# Mutating an antibody Fv against a ThiamineS protein

The antibody covers a mixed surface on a ThiamineS protein from Bacillota. A proline- and glycine-rich loop runs into a short hydrophobic helix, and beside it lies a patch of aromatic and charged side chains. All structures and outcomes here are computed, and none has been measured.

Target: MQKGAIVLDNGACVEVRAFSFIKEIFDRRGWPFPMEVPLEQECTAAELAEKLEIPPEKIEAVFVNGIIRKLNESVKPGDRVAFVPPGTPGPYRVILGIVGKKE

Starting Fv: VH: EVQLVQSGAEVKKPGESLKISCKGSGYSFTEEFIGWVRQMPGKGLEWMGIILLLTSKTRYSPSFQGQVTISADKSISTAYLQWSSLKASDTAMYYCARNNVYEYNIDFWGQGTLVTVSS VL: DIQMTQSPSSLSASVGDRVTITCRASQSVGNYLNWYQQKPGKAPKLLIYAGSKLQSGVPSRFSGSGSGTDFTLTISSLQPEDFATYYCQQGYGDHFTFGQGTKVEVK

Backbone model:
Amino acid sequence: MQKGAIVLDNGACVEVRAFSFIKEIFDRRGWPFPMEVPLEQECTAAELAEKLEIPPEKIEAVFVNGIIRKLNESVKPGDRVAFVPPGTPGPYRVILGIVGKKE
Amino acid sequence: EVQLVQSGAEVKKPGESLKISCKGSGYSFTEEFIGWVRQMPGKGLEWMGIILLLTSKTRYSPSFQGQVTISADKSISTAYLQWSSLKASDTAMYYCARNNVYEYNIDFWGQGTLVTVSS
Amino acid sequence: DIQMTQSPSSLSASVGDRVTITCRASQSVGNYLNWYQQKPGKAPKLLIYAGSKLQSGVPSRFSGSGSGTDFTLTISSLQPEDFATYYCQQGYGDHFTFGQGTKVEVK
Repeated sequence: MQKGAIVLDNGACVEVRAFSFIKEIFDRRGWPFPMEVPLEQECTAAELAEKLEIPPEKIEAVFVNGIIRKLNESVKPGDRVAFVPPGTPGPYRVILGIVGKKE
Repeated sequence: EVQLVQSGAEVKKPGESLKISCKGSGYSFTEEFIGWVRQMPGKGLEWMGIILLLTSKTRYSPSFQGQVTISADKSISTAYLQWSSLKASDTAMYYCARNNVYEYNIDFWGQGTLVTVSS
Repeated sequence: DIQMTQSPSSLSASVGDRVTITCRASQSVGNYLNWYQQKPGKAPKLLIYAGSKLQSGVPSRFSGSGSGTDFTLTISSLQPEDFATYYCQQGYGDHFTFGQGTKVEVK
């Protein structure tokens, strides 16, 4: 249900950020940064990415509320989410605990 | 408005310890990364290392590993750079700067702290 | 470490001139190359990021180009306030590194 006057509360949305060239997608699409995305019920991070039309091959990792998570783990209303592409620089990889292989 | 405010200039003797600070204000919570950059008199910029305030985890340039300590107190949004025993060659301007993890750049800089180490 | 080599080390130019500064990385850094301006007595200021993106508030006479190992900063028409030292910096590798700097003197 999308009406121009509907105001979503914090429990009905997620706040989404992205690194590097995934953030570039936000910029090209004119999306705000961070972006509030309607989410009335729990989904996986992968399902959220699909809803946002972010190609899954562009995502190496996801953060939910500052904690690294797998794409098949849950995201719920009120969460803060950040998508991380391959190629994250070494200082950030080490500090953030990004241990997967680059794609 | 994002601001990084550094502690004032320091005049020290070789062998003395020193801890300088960098306090952030005016910015929303993100994963806050604060880096330190040295500039020796008349010289270029040297990346020293970086800290994530939330966890105090650090990464150093090889040239500075073991030479300085980078630390943080997240409760007051402050990062620190520390020497246990200063050398004359530590005389330099030291900048703290916010690293923008979303764009992989250094987008806000403190005003600098001049450290002078002389006999 | 990824070494960043700038050319020239210094240059003199007149107001209105087109100024080109180059930066070469010792290995590919993709497009993760940033340019900073530092005026005497001031902290550095970000100008260009991701090789070619203009930071908010930076005049459009500044532009960046290149990818991989070879990058260029261009000032299309030099202004008096553009007297400064310019640094490139790679934001890709295991440790970040700066170029040695290019001093631009306005004549």

H: and L: mark the antibody's heavy and light chains, and residues without a prefix belong to the target. Numbering is sequential along each chain. Each mutant is made from, and compared with, the working design, which is initially the starting Fv.

1. The first mutant is H:Lys57→Arg/H:Thr58→Ala/H:Asn99→Arg/L:Tyr32→Lys. H:Lys57 rests on Ile95, which H:Thr58 grazes, while H:Asn99 meets Tyr92 and L:Tyr32 hydrogen-bonds to Ser20. The result is a large predicted loss. No reliable complex emerges, so the cause is unclear, though H:Arg99 may crowd Tyr92.

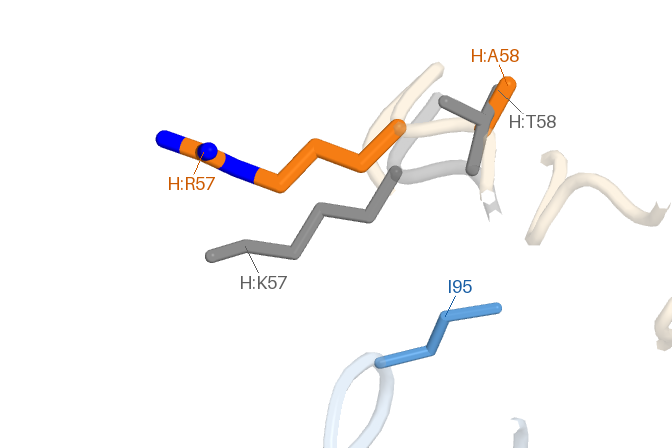
H:Lys57→Arg/H:Thr58→Ala near Ile95, overlaid on the working design's pose, with old side chains gray, new ones orange and target residues blue. Only one of the repeated predictions is pictured each time, with dashes for its possible hydrogen bonds; only those that persist from model to model count as bonds in the text.

2. H:Glu103→Leu/L:Phe96→Tyr changes the acid paired with Lys23 and a ring lying against Pro89, Pro91 and Tyr92. This is a far poorer predicted binder. The salt bridge disappears, and L:Tyr96 hydrogen-bonds to Tyr92 but leaves Pro89. Either the lost charge pair or the reduced packing could be responsible.

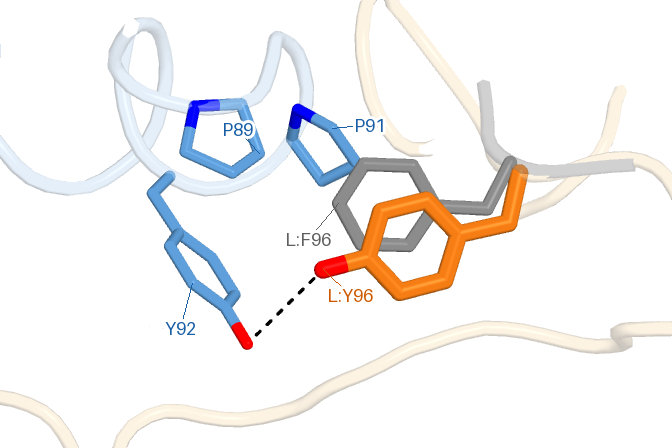
L:Phe96→Tyr beside Pro89, Pro91 and Tyr92, with the old binder overlaid on the new pose.

3. In H:Glu31→Asp/H:Thr58→Ser/H:Asn99→Ser/H:Glu103→Asp, every side chain shrinks. The originals respectively graze Gly66, graze Ile95, contact Tyr92, and pair with Lys23 near the like-charged Asp27. The mutant is a better predicted binder and becomes the working design. H:Asp31 gains a salt bridge to Arg80, H:Asp103 keeps the one to Lys23, and H:Ser99 stays against Tyr92. The shorter acids may place their charges better, although no single mutation can be credited.

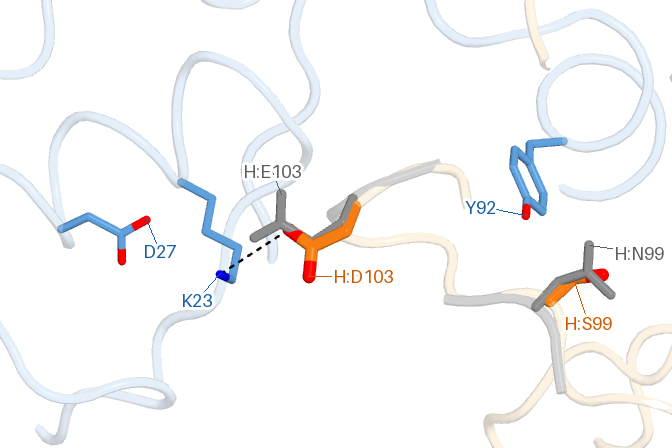
H:Glu103→Asp/H:Asn99→Ser with Lys23, Asp27 and Tyr92.

4. H:Lys57→Arg/H:Ser99→Asp/L:Gly91→Tyr/L:Gly93→Tyr alters heavy-chain contacts with Ile95 and Tyr92, a glycine near Pro89 and another bonded to the Gly90 backbone. It underperforms badly in silico. H:Arg57 hydrogen-bonds to the helix backbone and H:Asp99 to Tyr92, but H:Trp47 leaves Pro91 and H:Arg59 leaves Val94. The new polar bonds may not repay the disturbed packing.

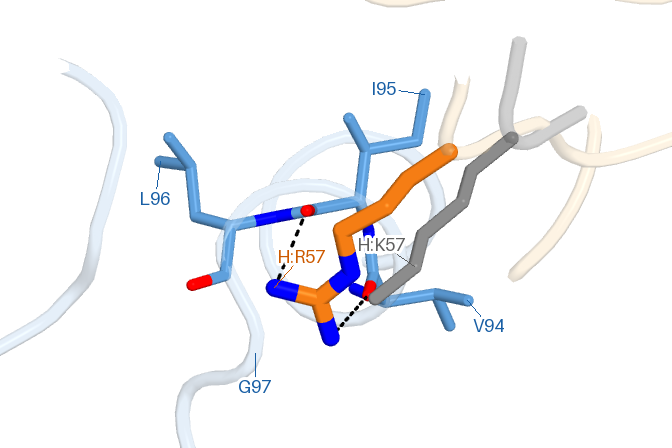
H:Lys57→Arg beside Val94, Ile95, Leu96 and Gly97.

5. H:Ser58→Gly/H:Asn105→Tyr replaces residues that only brush Ile95 and Tyr92. It is expected to hurt greatly. Both positions remain marginal, yet contacts elsewhere with Pro89, Gly90 and Pro91 are lost, suggesting an indirect effect on how the antibody's loops sit.

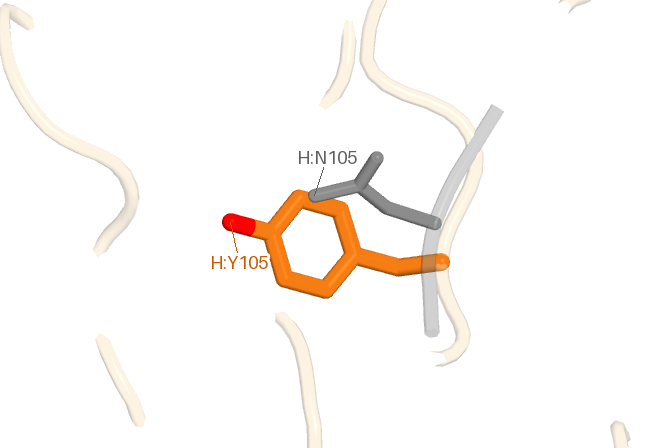
H:Asn105→Tyr, with no target residue close enough to draw.

6. Next comes H:Asn100→Phe/L:Asn31→Phe/L:Tyr32→Phe. The asparagines skim Tyr92 and Phe21, and L:Tyr32 now hydrogen-bonds to the Gly87 backbone. The predicted loss is large. L:Phe32 lies against Gly87 and Pro89, but the other new rings find no steady partner, and the Arg80 salt bridge breaks. The added bulk may shift the loops for little return.

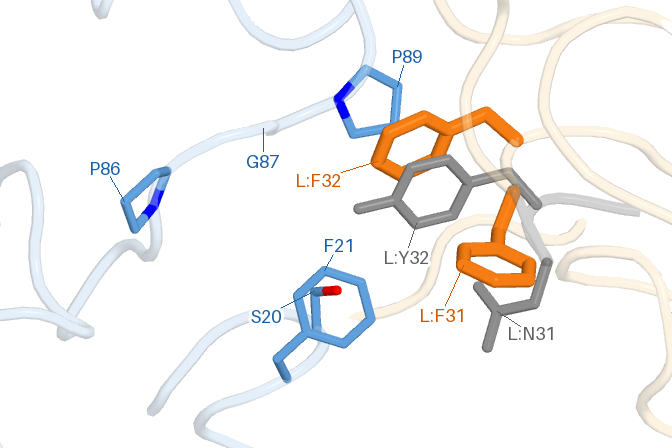
L:Tyr32→Phe/L:Asn31→Phe near Phe21, Gly87 and Pro89.

7. H:Leu54→Val/L:Tyr32→Leu changes a leucine with no steady contact and the tyrosine bonded to Gly87. It gives a predicted gain, and both mutations carry forward. H:Val54 settles against Gly66 and H:Leu52 reaches Phe63, while L:Leu32 just brushes Pro89. A closer fit of CDR-H2 may outweigh the loss of hydrogen bonds to Gly87 and, from H:Tyr104, to Thr88.

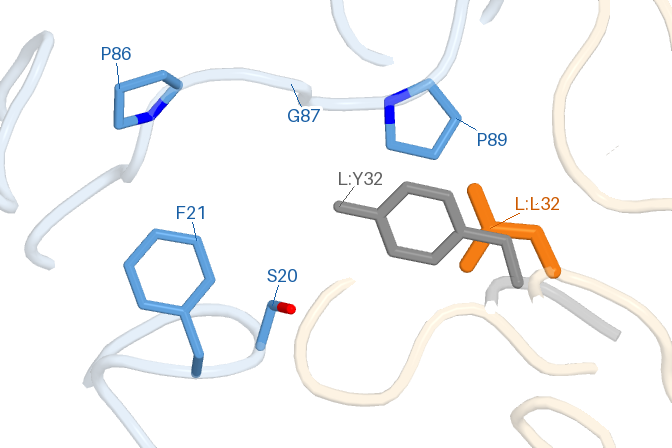
L:Tyr32→Leu near Ser20, Gly87 and Pro89.

8. H:Leu52→Tyr/H:Val54→Leu/L:Lys53→Arg replaces the leucine touching Phe63 and Ile95, the valine on Gly66 and a lysine paired with Glu24. The mutant is expected to be a much weaker binder. H:Tyr52 trades Phe63 for Leu96, L:Arg53 trades Glu24 for Phe21, and H:Asp103 loses Lys23. The broken salt bridges plausibly contribute.

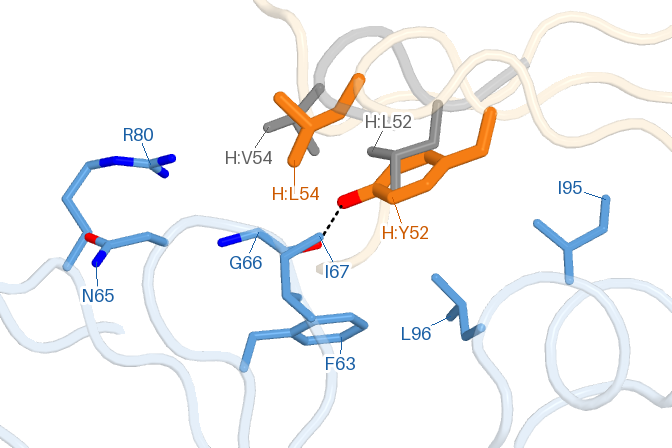
H:Leu52→Tyr/H:Val54→Leu with Phe63, Gly66, Ile95 and Leu96.

9. In H:Tyr104→Ile/L:Asn31→Ser/L:His95→Pro, the tyrosine contacts Phe19, Ser20, Pro89 and Tyr92, the asparagine has no steady partner, and the histidine grazes Pro91. The mutant outperforms the working design in silico and replaces it. H:Ile104 keeps those partners except Phe19, and neither new light-chain residue steadily touches the target. H:Trp47 and H:Ile50 gain Pro91, and H:Asp31 gains Phe63. The smaller side chain, or a CDR-L3 stiffened by proline, may let the surfaces settle closer.

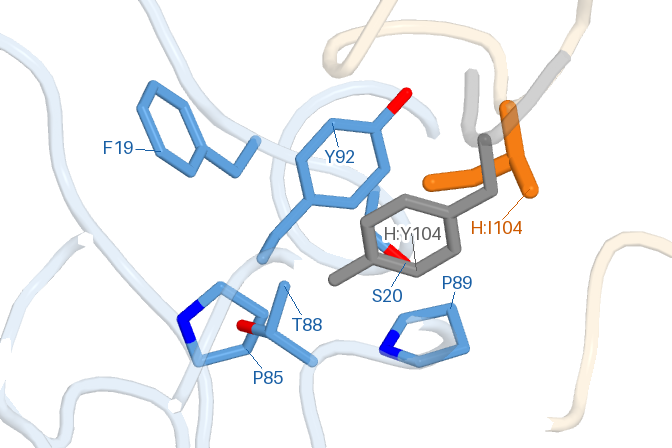
H:Tyr104→Ile among Phe19, Ser20, Pro89 and Tyr92.

10. H:Ser58→Asp/H:Ser99→Val/L:Tyr92→Asn changes a serine near Ile95, another now hydrogen-bonded to the target's Tyr92, and a residue sharing a backbone bond with Gly90. It is a much poorer predicted binder. That backbone bond survives, but H:Val99 has no hydroxyl to offer, and H:Val101 loses its backbone bond to Ser20. These missing bonds may explain part of the drop.

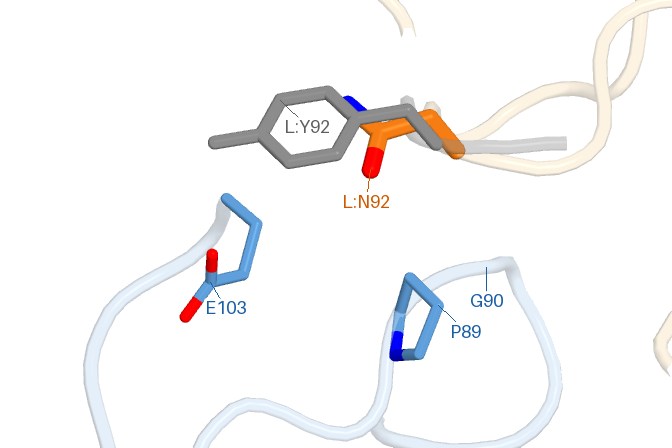
L:Tyr92→Asn with the target's Pro89, Gly90 and Glu103.

11. H:Asp31→Glu/H:Ser99→Phe/L:Gly93→Gln/L:Phe96→His affects the Arg80 salt bridge, the hydrogen bond to Tyr92, a glycine skimming Gly90 and Pro91, and the ring covering Gly90 through Tyr92. A large predicted loss follows. The binding arrangement is uncertain, so crowding around Tyr92 is only a possible explanation.

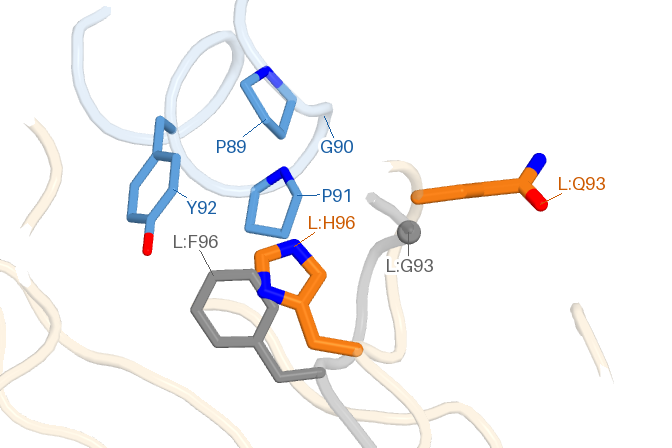
L:Phe96→His/L:Gly93→Gln near Pro89, Gly90, Pro91 and Tyr92.

12. L:Gly91→Thr/L:Asp94→Glu enlarges a residue brushing Pro89 and Gly90 and another resting on Gly90 and Pro91. The pair is expected to hurt severely, and the antibody cannot be placed reliably. CDR-L3 may have little spare room here, or may need the backbone freedom of glycine.

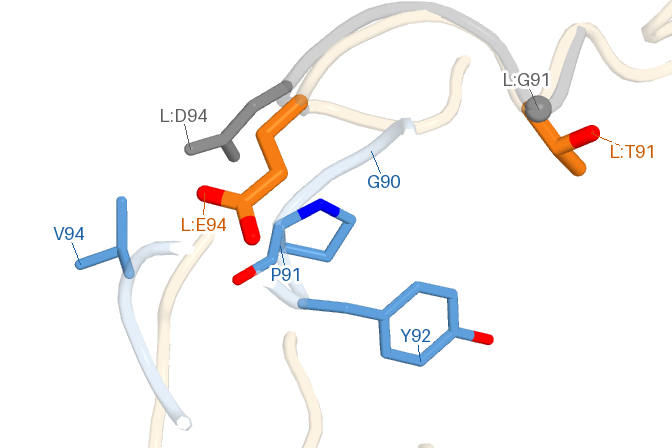
L:Asp94→Glu/L:Gly91→Thr near Gly90, Pro91, Tyr92 and Val94, overlaid on the working design's pose.

13. H:Ser99→Tyr/L:Gly91→Tyr/L:Gly93→Arg replaces the serine bonded to Tyr92 and the glycines skirting Pro89 through Pro91. It underperforms by a wide margin in silico. There is no dependable structure to inspect, but large side chains might prevent the close approach that small ones allow.

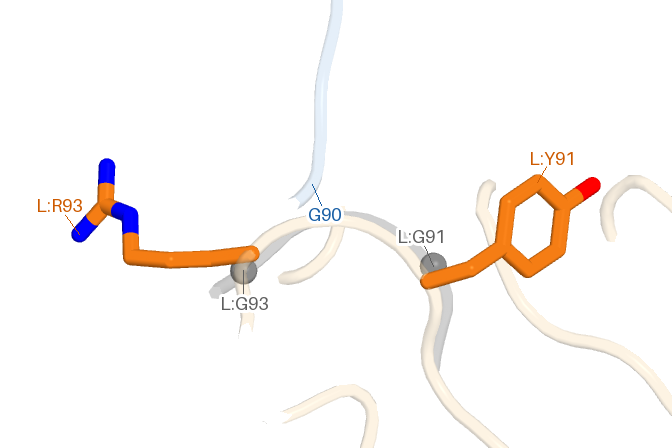
L:Gly91→Tyr/L:Gly93→Arg near Gly90, overlaid on the working design's pose.

14. H:Phe33→Leu/H:Leu52→Lys changes the ring against Tyr92, Ile95 and Leu96 and the leucine spanning Phe63 and Ile95. Much weaker binding is expected. H:Leu33 keeps the same partners, but H:Lys52 moves to Leu96 and H:Val54 leaves Gly66. A charge probably suits this nonpolar patch poorly, though losing the ring may also matter.

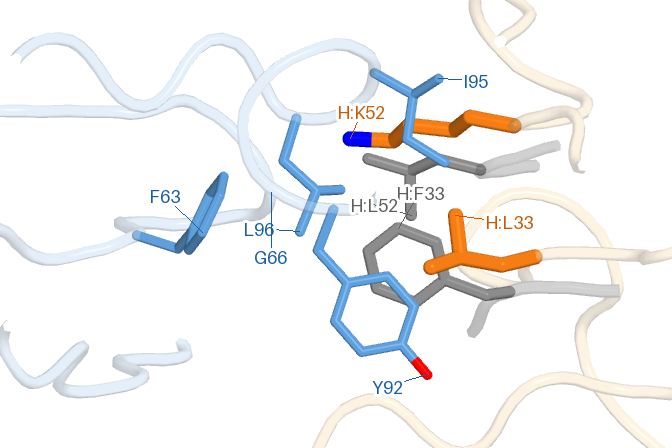
H:Phe33→Leu/H:Leu52→Lys with Phe63, Gly66, Tyr92, Ile95 and Leu96.

15. The next mutant is H:Arg59→His/H:Val101→Ile/H:Tyr102→Glu/L:Leu32→Phe. H:Arg59 lies along Pro91, Val94 and Ile95, and H:Val101 touches Phe19 and Tyr92. H:Tyr102 contacts Arg17, Phe19, Lys23 and Phe33, while L:Leu32 now rests on Pro89. The predicted loss is large. Most contacts persist, and H:Glu102 even forms a salt bridge with Arg17, so the contacts do not readily explain the result.

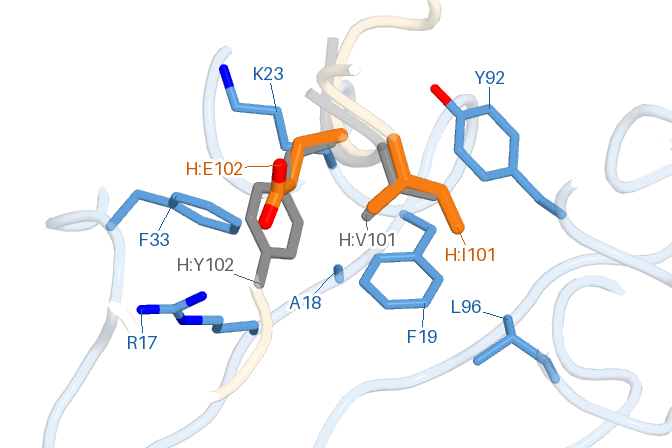
H:Tyr102→Glu/H:Val101→Ile among Arg17, Phe19, Lys23, Phe33 and Tyr92.

16. H:Phe33→Gln/H:Arg59→Tyr replaces residues that together cover Pro91, Tyr92, Val94, Ile95 and Leu96. This is a far poorer predicted binder, with no trustworthy model of the complex. Losing nonpolar cover over the helix is a plausible cause.

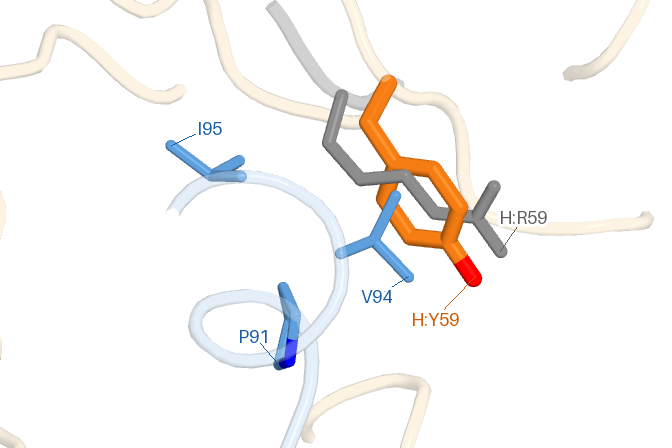
H:Arg59→Tyr near Pro91, Val94 and Ile95.

The best design is mutant 9, a far better predicted binder than the starting Fv, with a confidently modelled interface. It carries H:Glu31→Asp/H:Leu54→Val/H:Thr58→Ser/H:Asn99→Ser/H:Glu103→Asp/H:Tyr104→Ile and L:Asn31→Ser/L:Tyr32→Leu/L:His95→Pro.

Final Fv: VH: EVQLVQSGAEVKKPGESLKISCKGSGYSFTDEFIGWVRQMPGKGLEWMGIILLVTSKSRYSPSFQGQVTISADKSISTAYLQWSSLKASDTAMYYCARSNVYDINIDFWGQGTLVTVSS VL: DIQMTQSPSSLSASVGDRVTITCRASQSVGSLLNWYQQKPGKAPKLLIYAGSKLQSGVPSRFSGSGSGTDFTLTISSLQPEDFATYYCQQGYGDPFTFGQGTKVEVK

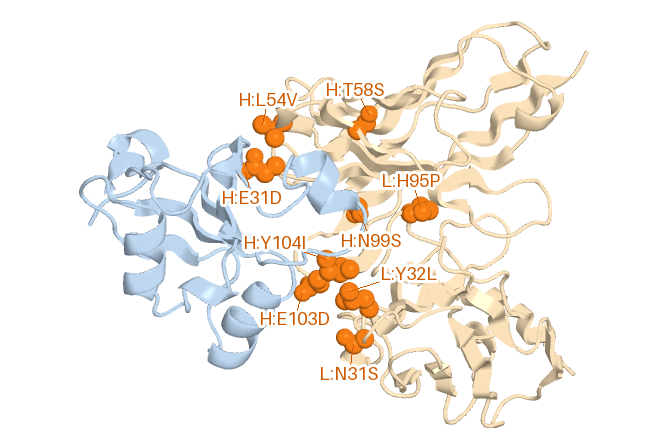
The final complex, with the target pale blue, the binder pale orange and side chains that differ from the start as orange spheres.

The predictions favor close, largely nonpolar cover of the target from Pro89 to Leu96. H:Phe33, H:Trp47 and L:Phe96 supply rings, while H:Ile50, H:Leu52, H:Val101, H:Ile104 and L:Leu32 supply aliphatic side chains, and the long H:Arg59 lies along the helix. The small H:Ser99 hydrogen-bonds to Tyr92. Around this core, they favor an aromatic H:Tyr102 against Phe19 and Phe33, a compact H:Val54 on Gly66, and the short acids H:Asp31 and H:Asp103 opposite Arg80 and Lys23. Backbone hydrogen bonds hold Ser20 and Gly90.

Because the mutations come in groups, preferences at single positions remain inferences. With that caution, the predictions favor trimming side chains while preserving their packing. They argue against bulk in place of H:Ser99, L:Gly91 or L:Gly93, against polar or charged replacements for H:Phe33 and H:Leu52, and against giving up the salt bridges to Lys23 and Arg80.